# Reading a nanobody's interface with a bacterial toxin

The target was a bacterial toxin: MNAYDLIPEAEADLRSILRYTIEQWGVEQAQRYADLLEAGFHKIATKKAASRTFSEVYPQIRVTKCEHHYIFYLPQQPTFSRPLILAVLHERMDLVSRLKSRLE

The starting binder was this nanobody, numbered sequentially along its chain: EVQLVESGGGLVQPGRSLTLSCAASGFTVSYSALGWYRQAPGKQRELVAAIWLRFTDYADSVKGRFTISRDNAKNSIYLQMNSLRPEDTALYYCAKVEPVDGDDDDGEETEYWGQGTQVTVSS

Structure prediction before any mutation:
């Protein structure tokens, strides 16, 4: 049982990232990158991640950077007992457009 | 001013259903994290169900029996309670959590509570 949850779209993000990394640099590099992302999620779960608000329209969404990806999440709070990971998006993606489609 | 008004409680037999309503004013429910809490006599208040945007969460004890929902046009949230058990007897509250600015991990948040609506499940 993880200290955080991922929505299905965020799980798909991880699968895509790892598949691409395997294709470009092999399984060992993909494992190392997965470990770095997991460390990022752990920082979120322990409230140790340096983060900022994504948008005034969605004031509860936090953004933190992990390696070459931004992690978008709802932090732990009284109404949601574990952080909810909404997206793991490459820094060069259209972050606003991709995240908005998942929230509606 | 922020207000939350619960209604729909009552006395019902085990196995029956009830729908609770929470009418909100002073803010728009569309983007707010809202929840239903309950408190039985002599027990601590516990989270029952939460909703934020399209996302929901439930206490294990009610999962599969209760459904939280939101109607943005009526600025309200609801709790559909099916297969009610005597253990569900409690005062049910609607609550709103305000966002806290910054990366501070002290855990303090502003919460708003309704007055509650009583649900009693008894033969």
């Amino acid at each position: 049982m993880n200290a955080y949850d991922l929505i299905p779209e965020a799980e798909a993000d991880l699968r895509s990232i790892l598949r691409y990394t395997i294709e470009q640099w092999g399984v060992e590099q993909a494992q190392r990158y997965a470990d770095l992302l997991e460390a990022g999620f752990h920082k979120i779960a322990t409230k140790k991640a340096a983060s900022r608000t994504f948008s005034e329209v969605y004031p509860q969404i936090r953004v933190t950077k992990c390696e070459h990806h931004y992690i978008f999440y709802l932090p732990q709070q009284p109404t949601f007992s574990r952080p909810l990971i909404l997206a793991v998006l490459h820094e060069r993606m259209d972050l606003v457009s991709r995240l908005k489609s998942r929230l509606e | 001013e922020v207000q939350l008004v619960e209604s729909g409680g009552g006395l019902v037999q085990p196995g029956r259903s009830l729908t609770l309503s929470c009418a909100a004013s002073g803010f728009t429910v569309s983007y707010s994290a809202l929840g239903w809490y309950r408190q039985a006599p002599g027990k601590q208040r516990e989270l029952v169900a939460a909703i934020w945007l399209r996302f929901t969460d439930y206490a294990d004890s009610v999962k599969g029996r209760f459904t939280i929902s939101r109607d943005n046009a009526k600025n309200s949230i609801y709790l559909q309670m099916n297969s009610l058990r005597p253990e569900d007897t409690a005062l049910y509250y609607c609550a709103k959590v305000e966002p806290v600015d910054g990366d501070d991990d002290d855990g303090e948040e502003t919460e708003y509570w309704g007055q509650g609506t009583q649900v009693t499940v008894s033969s």

All structures and binding effects described here were computed, not measured.

## CDR3 and the aromatic residues of CDR2

Round 1 tried Asp103Met in the binder's CDR3, and predicted binding moved in neither direction. The aspartate had only grazed the toxin's Ser51 and Arg62, and methionine found no lasting partner. Trading a charge for a hydrophobic chain apparently mattered little where neither was much engaged, so the starting design remained the baseline.

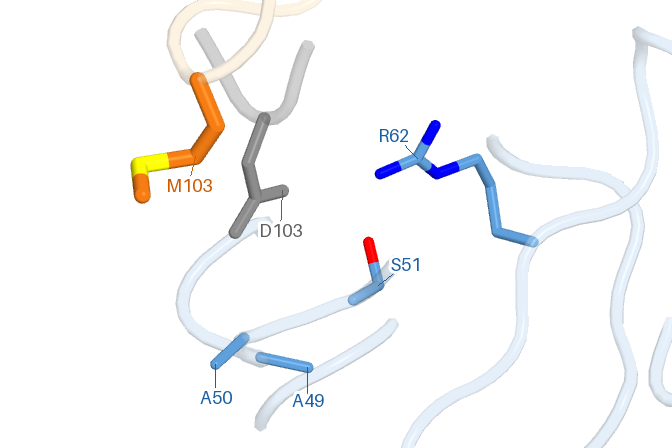
Asp103Met, with the old side chain in gray, the new one in orange and toxin residues Ala49, Ala50, Ser51 and Arg62 in blue. These views use one predicted model apiece and draw its polar contacts as dashes; some don't hold up in repeat predictions, and the text doesn't count them.

In round 2, the Trp52Leu edit in CDR2 hurt predicted binding. Tryptophan had hydrogen-bonded to the toxin's Gln60 and rested against it, along with Ile61, Leu74, Phe80 and Leu86. The leucine variant could not be placed reliably and was dropped. Leucine is hydrophobic too, but was probably too small to cover this broad patch.

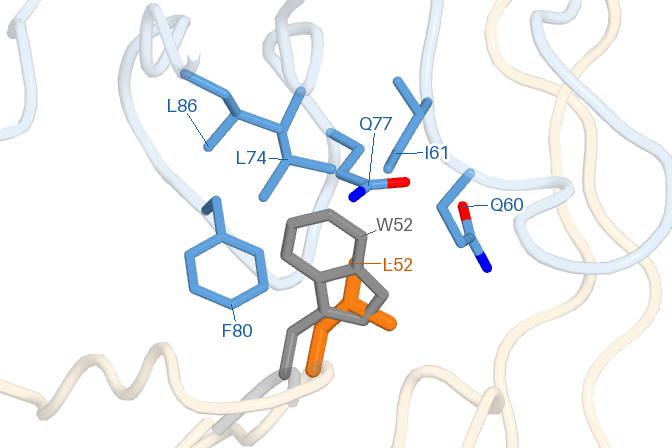
Trp52Leu among toxin residues Gln60, Ile61, Leu74, Phe80 and Leu86.

Round 3 brought Val97Ile in CDR3, which on this prediction would make binding about the same. Valine had touched the toxin's Pro78, whereas isoleucine met Thr79 and made a backbone hydrogen bond to Gln60. The binder's Ala33 also settled against that glutamine. The extra carbon seemed to rearrange contacts without a net benefit, and the baseline kept valine.

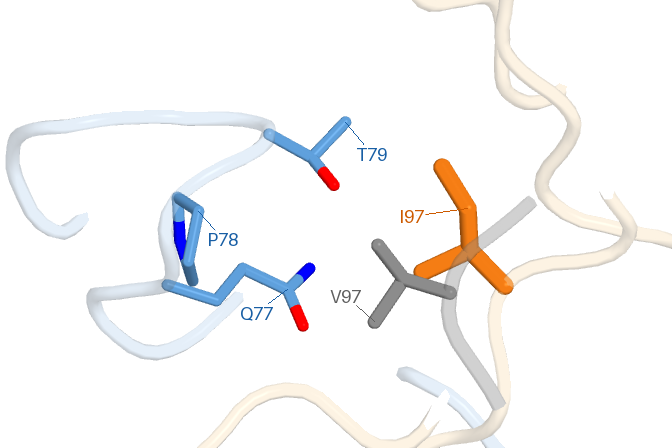
Val97Ile beside toxin residues Gln77, Pro78 and Thr79.

Round 4's edit, Phe55Tyr in CDR2, basically pushed predicted binding downward. Phenylalanine had sat against the toxin's Ile7, Leu84 and Leu86, while the tyrosine variant gave no trustworthy model of the complex. Tyrosine adds only a hydroxyl, but burying that polar group among hydrocarbon side chains may have been costly. Phenylalanine stayed.

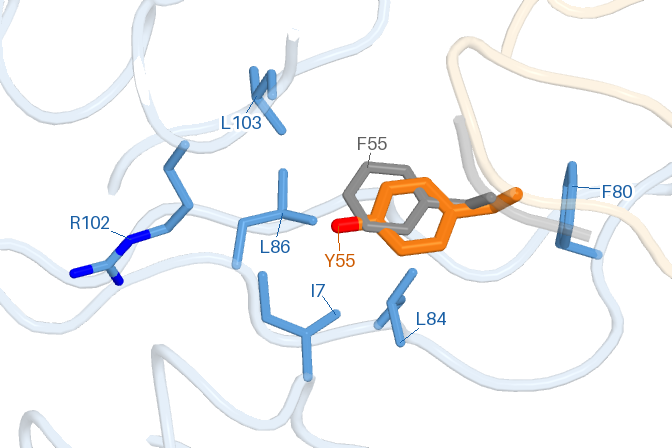
Phe55Tyr with toxin residues Ile7, Phe80, Leu84 and Leu86.

## The charged residues of CDR2

Round 5 introduced Arg54Asp, and the prediction was that binding would weaken sharply. Arginine had formed a salt bridge with Glu9, in a toxin helix, and a hydrogen bond to the backbone of the toxin's Arg102. How the variant would sit was uncertain, but a short, negative side chain would be expected to lose both interactions and might repel Glu9. The edit was discarded.

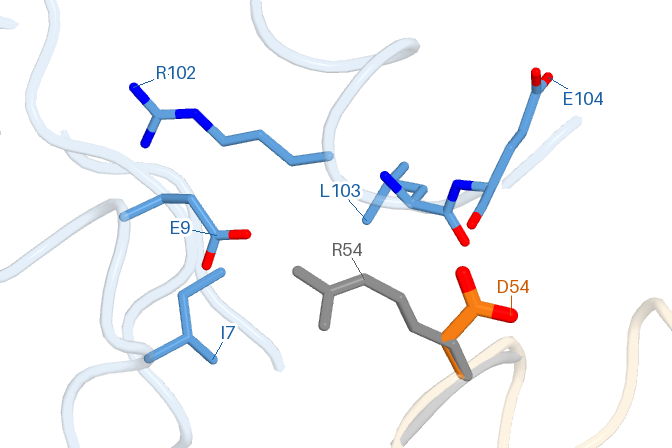
Arg54Asp laid onto the earlier design's pose, near toxin residues Glu9, Arg102 and Leu103.

With Asp57Asn in round 6, the binder's predicted affinity rose substantially. Aspartate had simply leaned on the toxin's Phe80. Asparagine kept that contact and added a hydrogen bond to the backbone of Thr79 in the same loop. Elsewhere, the binder's Ala33 met the toxin's Gln60, and the binder's Ala50 lost touch with Phe80.

The two side chains are nearly the same size, but asparagine is neutral and its amide can donate a hydrogen bond. Both properties plausibly suited a site between an aromatic ring and a stretch of backbone. This variant became the baseline.

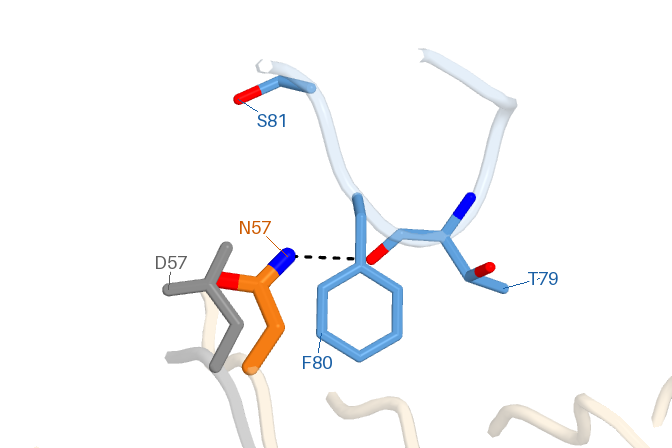
Asp57Asn next to toxin residues Thr79, Phe80 and Ser81.

## CDR3 and the toxin loop around Lys47

Round 7 tested Asp104Tyr in CDR3, and the direction of predicted binding was upward. Aspartate had only brushed the toxin's Ala49, Ser51 and Arg62, whereas tyrosine lay against its Lys48, Ala49 and Ala50. Neighbouring binder residues gained hydrogen bonds too: Val100 a backbone bond to the toxin's Arg62, Asp103 a backbone-to-backbone bond with its Ser51, and Asp105 a bond to its Tyr73.

A flat ring can pack well on alanines and the carbon stem of a lysine, and it may have steadied this part of CDR3 against the toxin. Tyr104 joined Asn57 in the baseline.

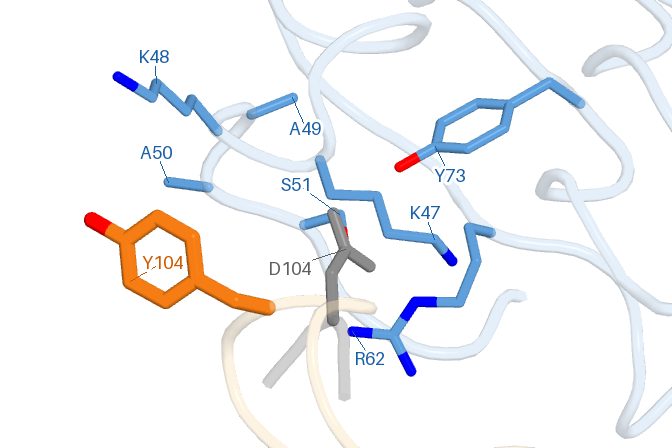
Asp104Tyr with toxin residues Lys47 through Ser51, Arg62 and Tyr73.

In round 8, the Glu109Trp edit in CDR3 was roughly neutral for predicted binding. In the baseline, glutamate made a salt bridge with the toxin's Lys47 and touched its Gln77 and Pro78. Tryptophan retained only the packing.

Around the toxin's Pro59 and Gln60, the binder's Tyr104 took over contacts from Pro99, and Tyr31 replaced Val97 in making a backbone hydrogen bond to the glutamine. Gains and losses may have cancelled, and the edit was not carried forward.

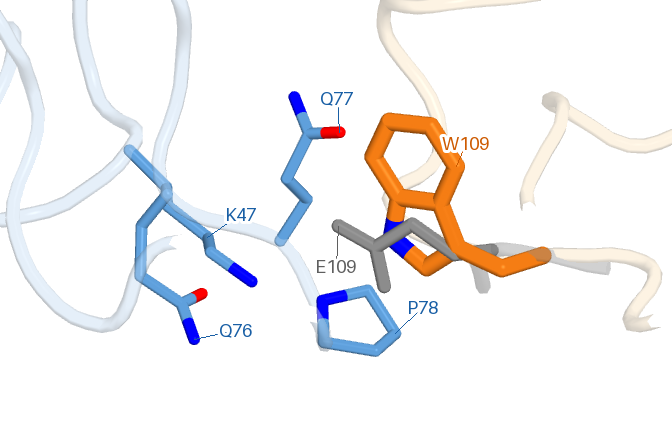
Glu109Trp near toxin residues Lys47, Gln76, Gln77 and Pro78.

## CDR2 opposite the toxin's Glu9

Round 9 tried Arg54Asn, which on this prediction would make binding much weaker. Arginine had bonded to the toxin's Glu9 and Arg102 backbone and also rested on its Leu103. Asparagine held no stable contact at all. Since a neutral replacement fared badly, as the negative one had, repulsion alone seemed an unlikely explanation. Arginine's reach and positive charge probably mattered, and it was retained.

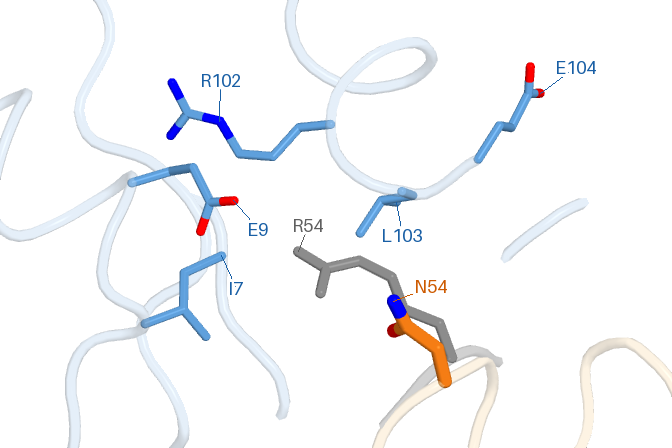
Arg54Asn opposite toxin residues Glu9, Arg102 and Leu103.

## The middle of CDR3

Tyr104Trp, in round 10, pushed modelled binding downward. Tyrosine had covered the toxin's Lys48, Ala49 and Ala50, but tryptophan landed on a different loop, at Pro75, Gln77 and Pro78. The binder also lost Val97's backbone hydrogen bond to the toxin's Gln60 and Pro99's packing against Pro59 and Gln60. The larger ring appeared to favor another CDR3 arrangement, so being aromatic was not enough. The baseline kept tyrosine.

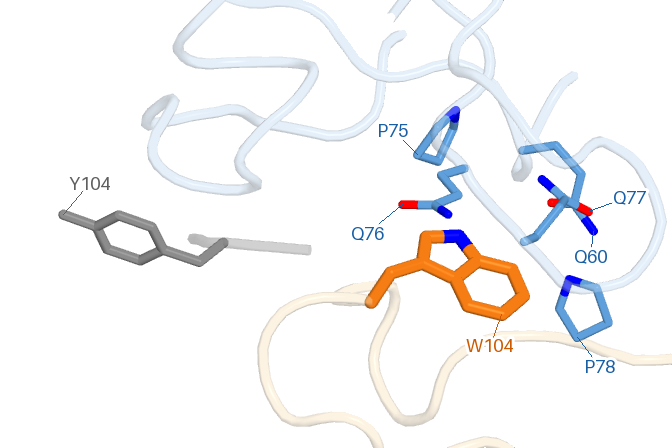
Tyr104Trp, with the old binder laid onto the new pose, near toxin residues Gln60 and Pro75 through Pro78.

When Asp106Glu was introduced in round 11, binding was predicted to weaken. Both acids made only glancing contact with the toxin's Lys47, so the site itself did not explain the result. The losses lay elsewhere: the binder's Pro99 left the toxin's Pro59, and Val100 and Asp103 lost their backbone hydrogen bonds to the toxin's Arg62 and Ser51. The longer side chain may have disturbed the loop's shape, and aspartate stayed.

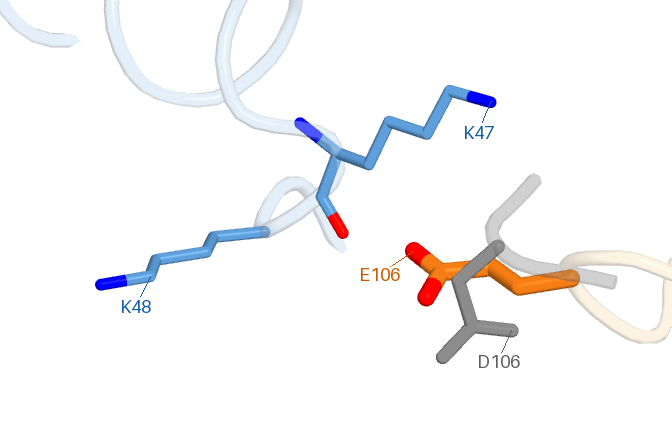
Asp106Glu beside toxin residues Lys47 and Lys48.

## The toxin's Gln60 and the neighbouring hydrophobic patch

With Ala33Pro in CDR1, the edit of round 12, computed affinity fell. Alanine had lightly touched the toxin's Gln60, Gln77 and Thr79. Proline pressed against Gln60, which also gained hydrogen bonds with the binder's Tyr31 and Trp52.

In CDR3, however, Val97 and Val100 lost their backbone hydrogen bonds to the toxin's Gln60 and Arg62, and Pro99 parted from its Pro59. The rigid proline may have tightened one spot at the expense of another. It was not kept.

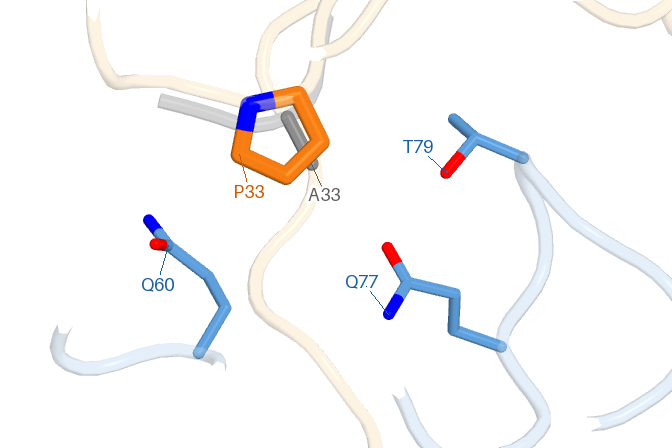
Ala33Pro with toxin residues Gln60, Gln77 and Thr79.

Round 13 tested Trp52Val in CDR2, and the direction of predicted binding was downward. Valine still reached the toxin's Gln60, Leu74 and Phe80, but missed Ile61 and Leu86, which tryptophan had also covered. The binder's Leu53 picked up Ile61, and Asp101 gained a hydrogen bond to the toxin's Thr53.

Meanwhile, the binder's Pro99, Val100 and Glu109 lost their respective links to the toxin's Pro59, Arg62 and Lys47. As with leucine, a smaller hydrophobic residue seemed unable to stand in for the wide indole ring, and tryptophan remained.

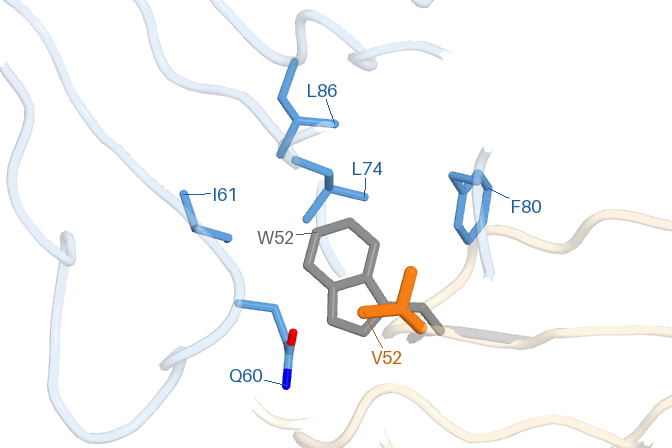
Trp52Val among toxin residues Gln60, Ile61, Leu74, Phe80 and Leu86.

In round 14, the Phe55Gly edit hurt predicted binding severely. The baseline's CDR2 phenylalanine had nestled among the toxin's Ile7, Phe80, Leu84 and Leu86, and without it no dependable bound arrangement emerged. Glycine presumably left that hydrophobic surface uncovered and may also have loosened the loop. The baseline was unchanged.

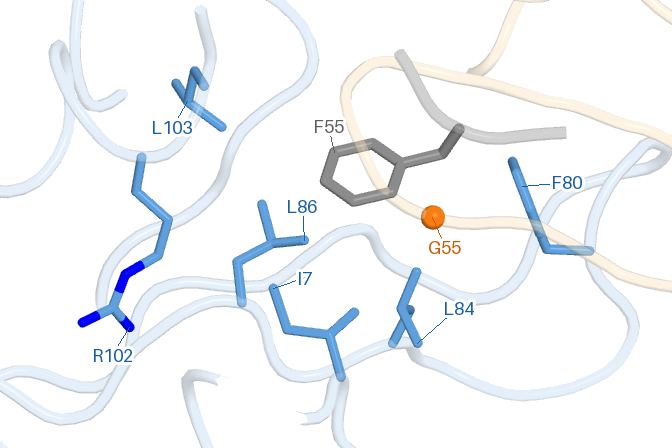
Phe55Gly with toxin residues Ile7, Phe80, Leu84 and Leu86.

Round 15 tried Phe55Val, which on this prediction would make binding far weaker. Valine preserved phenylalanine's contacts with the toxin's Phe80 and Leu84, but not Ile7 or Leu86. The binder's Val97 lost its hydrogen bond to the toxin's Gln60, and Pro99 came away from Pro59 and Gln60. Together with tyrosine and glycine, this suggested that the site needed a side chain both large and fully nonpolar. Phenylalanine was kept.

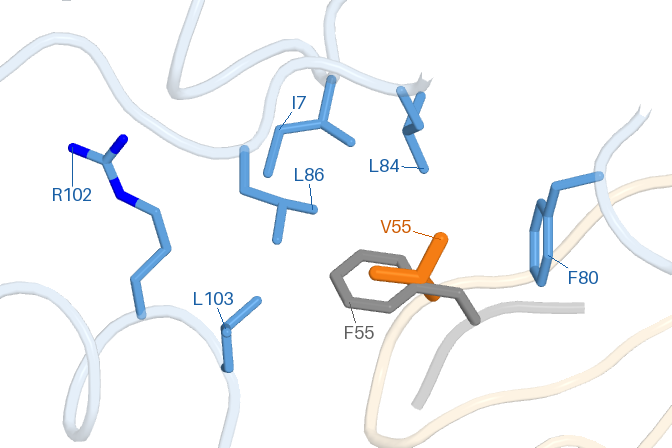
Phe55Val facing toxin residues Ile7, Phe80, Leu84 and Leu86.

## CDR3 against the toxin's Pro78

In round 16, Glu111Ile in CDR3 pushed predicted binding upward. Both side chains rested on the toxin's Pro78, so no change of partner accounted for the gain. One reasonable inference is that isoleucine better matched proline's nonpolar ring, without the cost of partly shielding a charge from water. The edit entered the baseline.

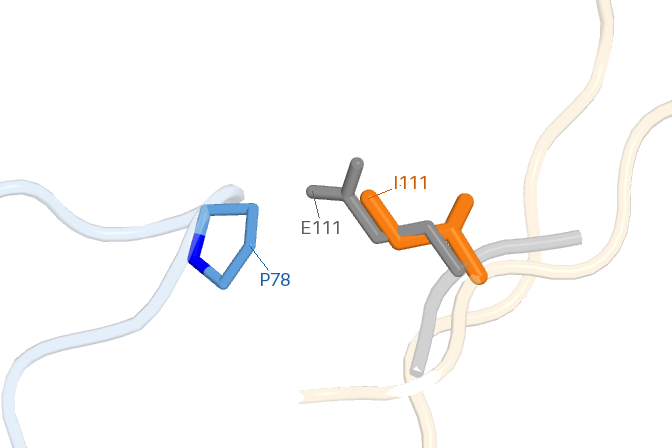
Glu111Ile beside the toxin's Pro78.

## What this toxin wants from a binder

The best design carried Asp57Asn, Asp104Tyr and Glu111Ile. Its interface was modelled with confidence, and it was predicted to bind far better than the starting nanobody.

Its sequence was: EVQLVESGGGLVQPGRSLTLSCAASGFTVSYSALGWYRQAPGKQRELVAAIWLRFTNYADSVKGRFTISRDNAKNSIYLQMNSLRPEDTALYYCAKVEPVDGDYDDGEETIYWGQGTQVTVSS

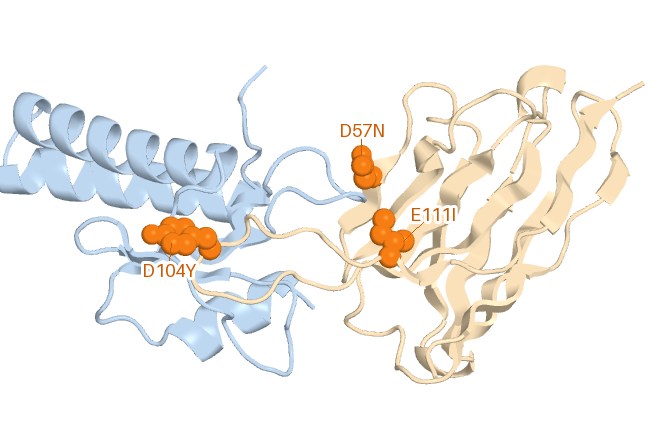
The whole final complex, with the toxin in pale blue, the binder in pale orange and the side chains that differ from the start as orange spheres.

The predictions favor an interface anchored by the binder's CDR2. Trp52 and Phe55 supply large rings for the toxin's hydrophobic patch around Leu74, Phe80, Leu84 and Leu86. Position 54 appears to need a long, positive side chain that reaches the toxin's Glu9, while position 57 does better with a neutral amide that can bond to the toxin's Thr79 backbone.

In CDR3, they favor tyrosine at 104 against the toxin's Lys48 to Ala50, and nonpolar isoleucine at 111 against its Pro78. Removing an acid is not a general recipe, since the replacements at binder positions 103 and 109 brought no predicted gain.

The predictions argue against shrinking the binder's residues 52, 54 or 55, or adding a hydroxyl at 55. They also disfavor proline at 33, tryptophan at 104 and glutamate at 106, each of which came with lost contacts along CDR3. An edit here is best judged by what happens across the whole loop as well as at its own side chain.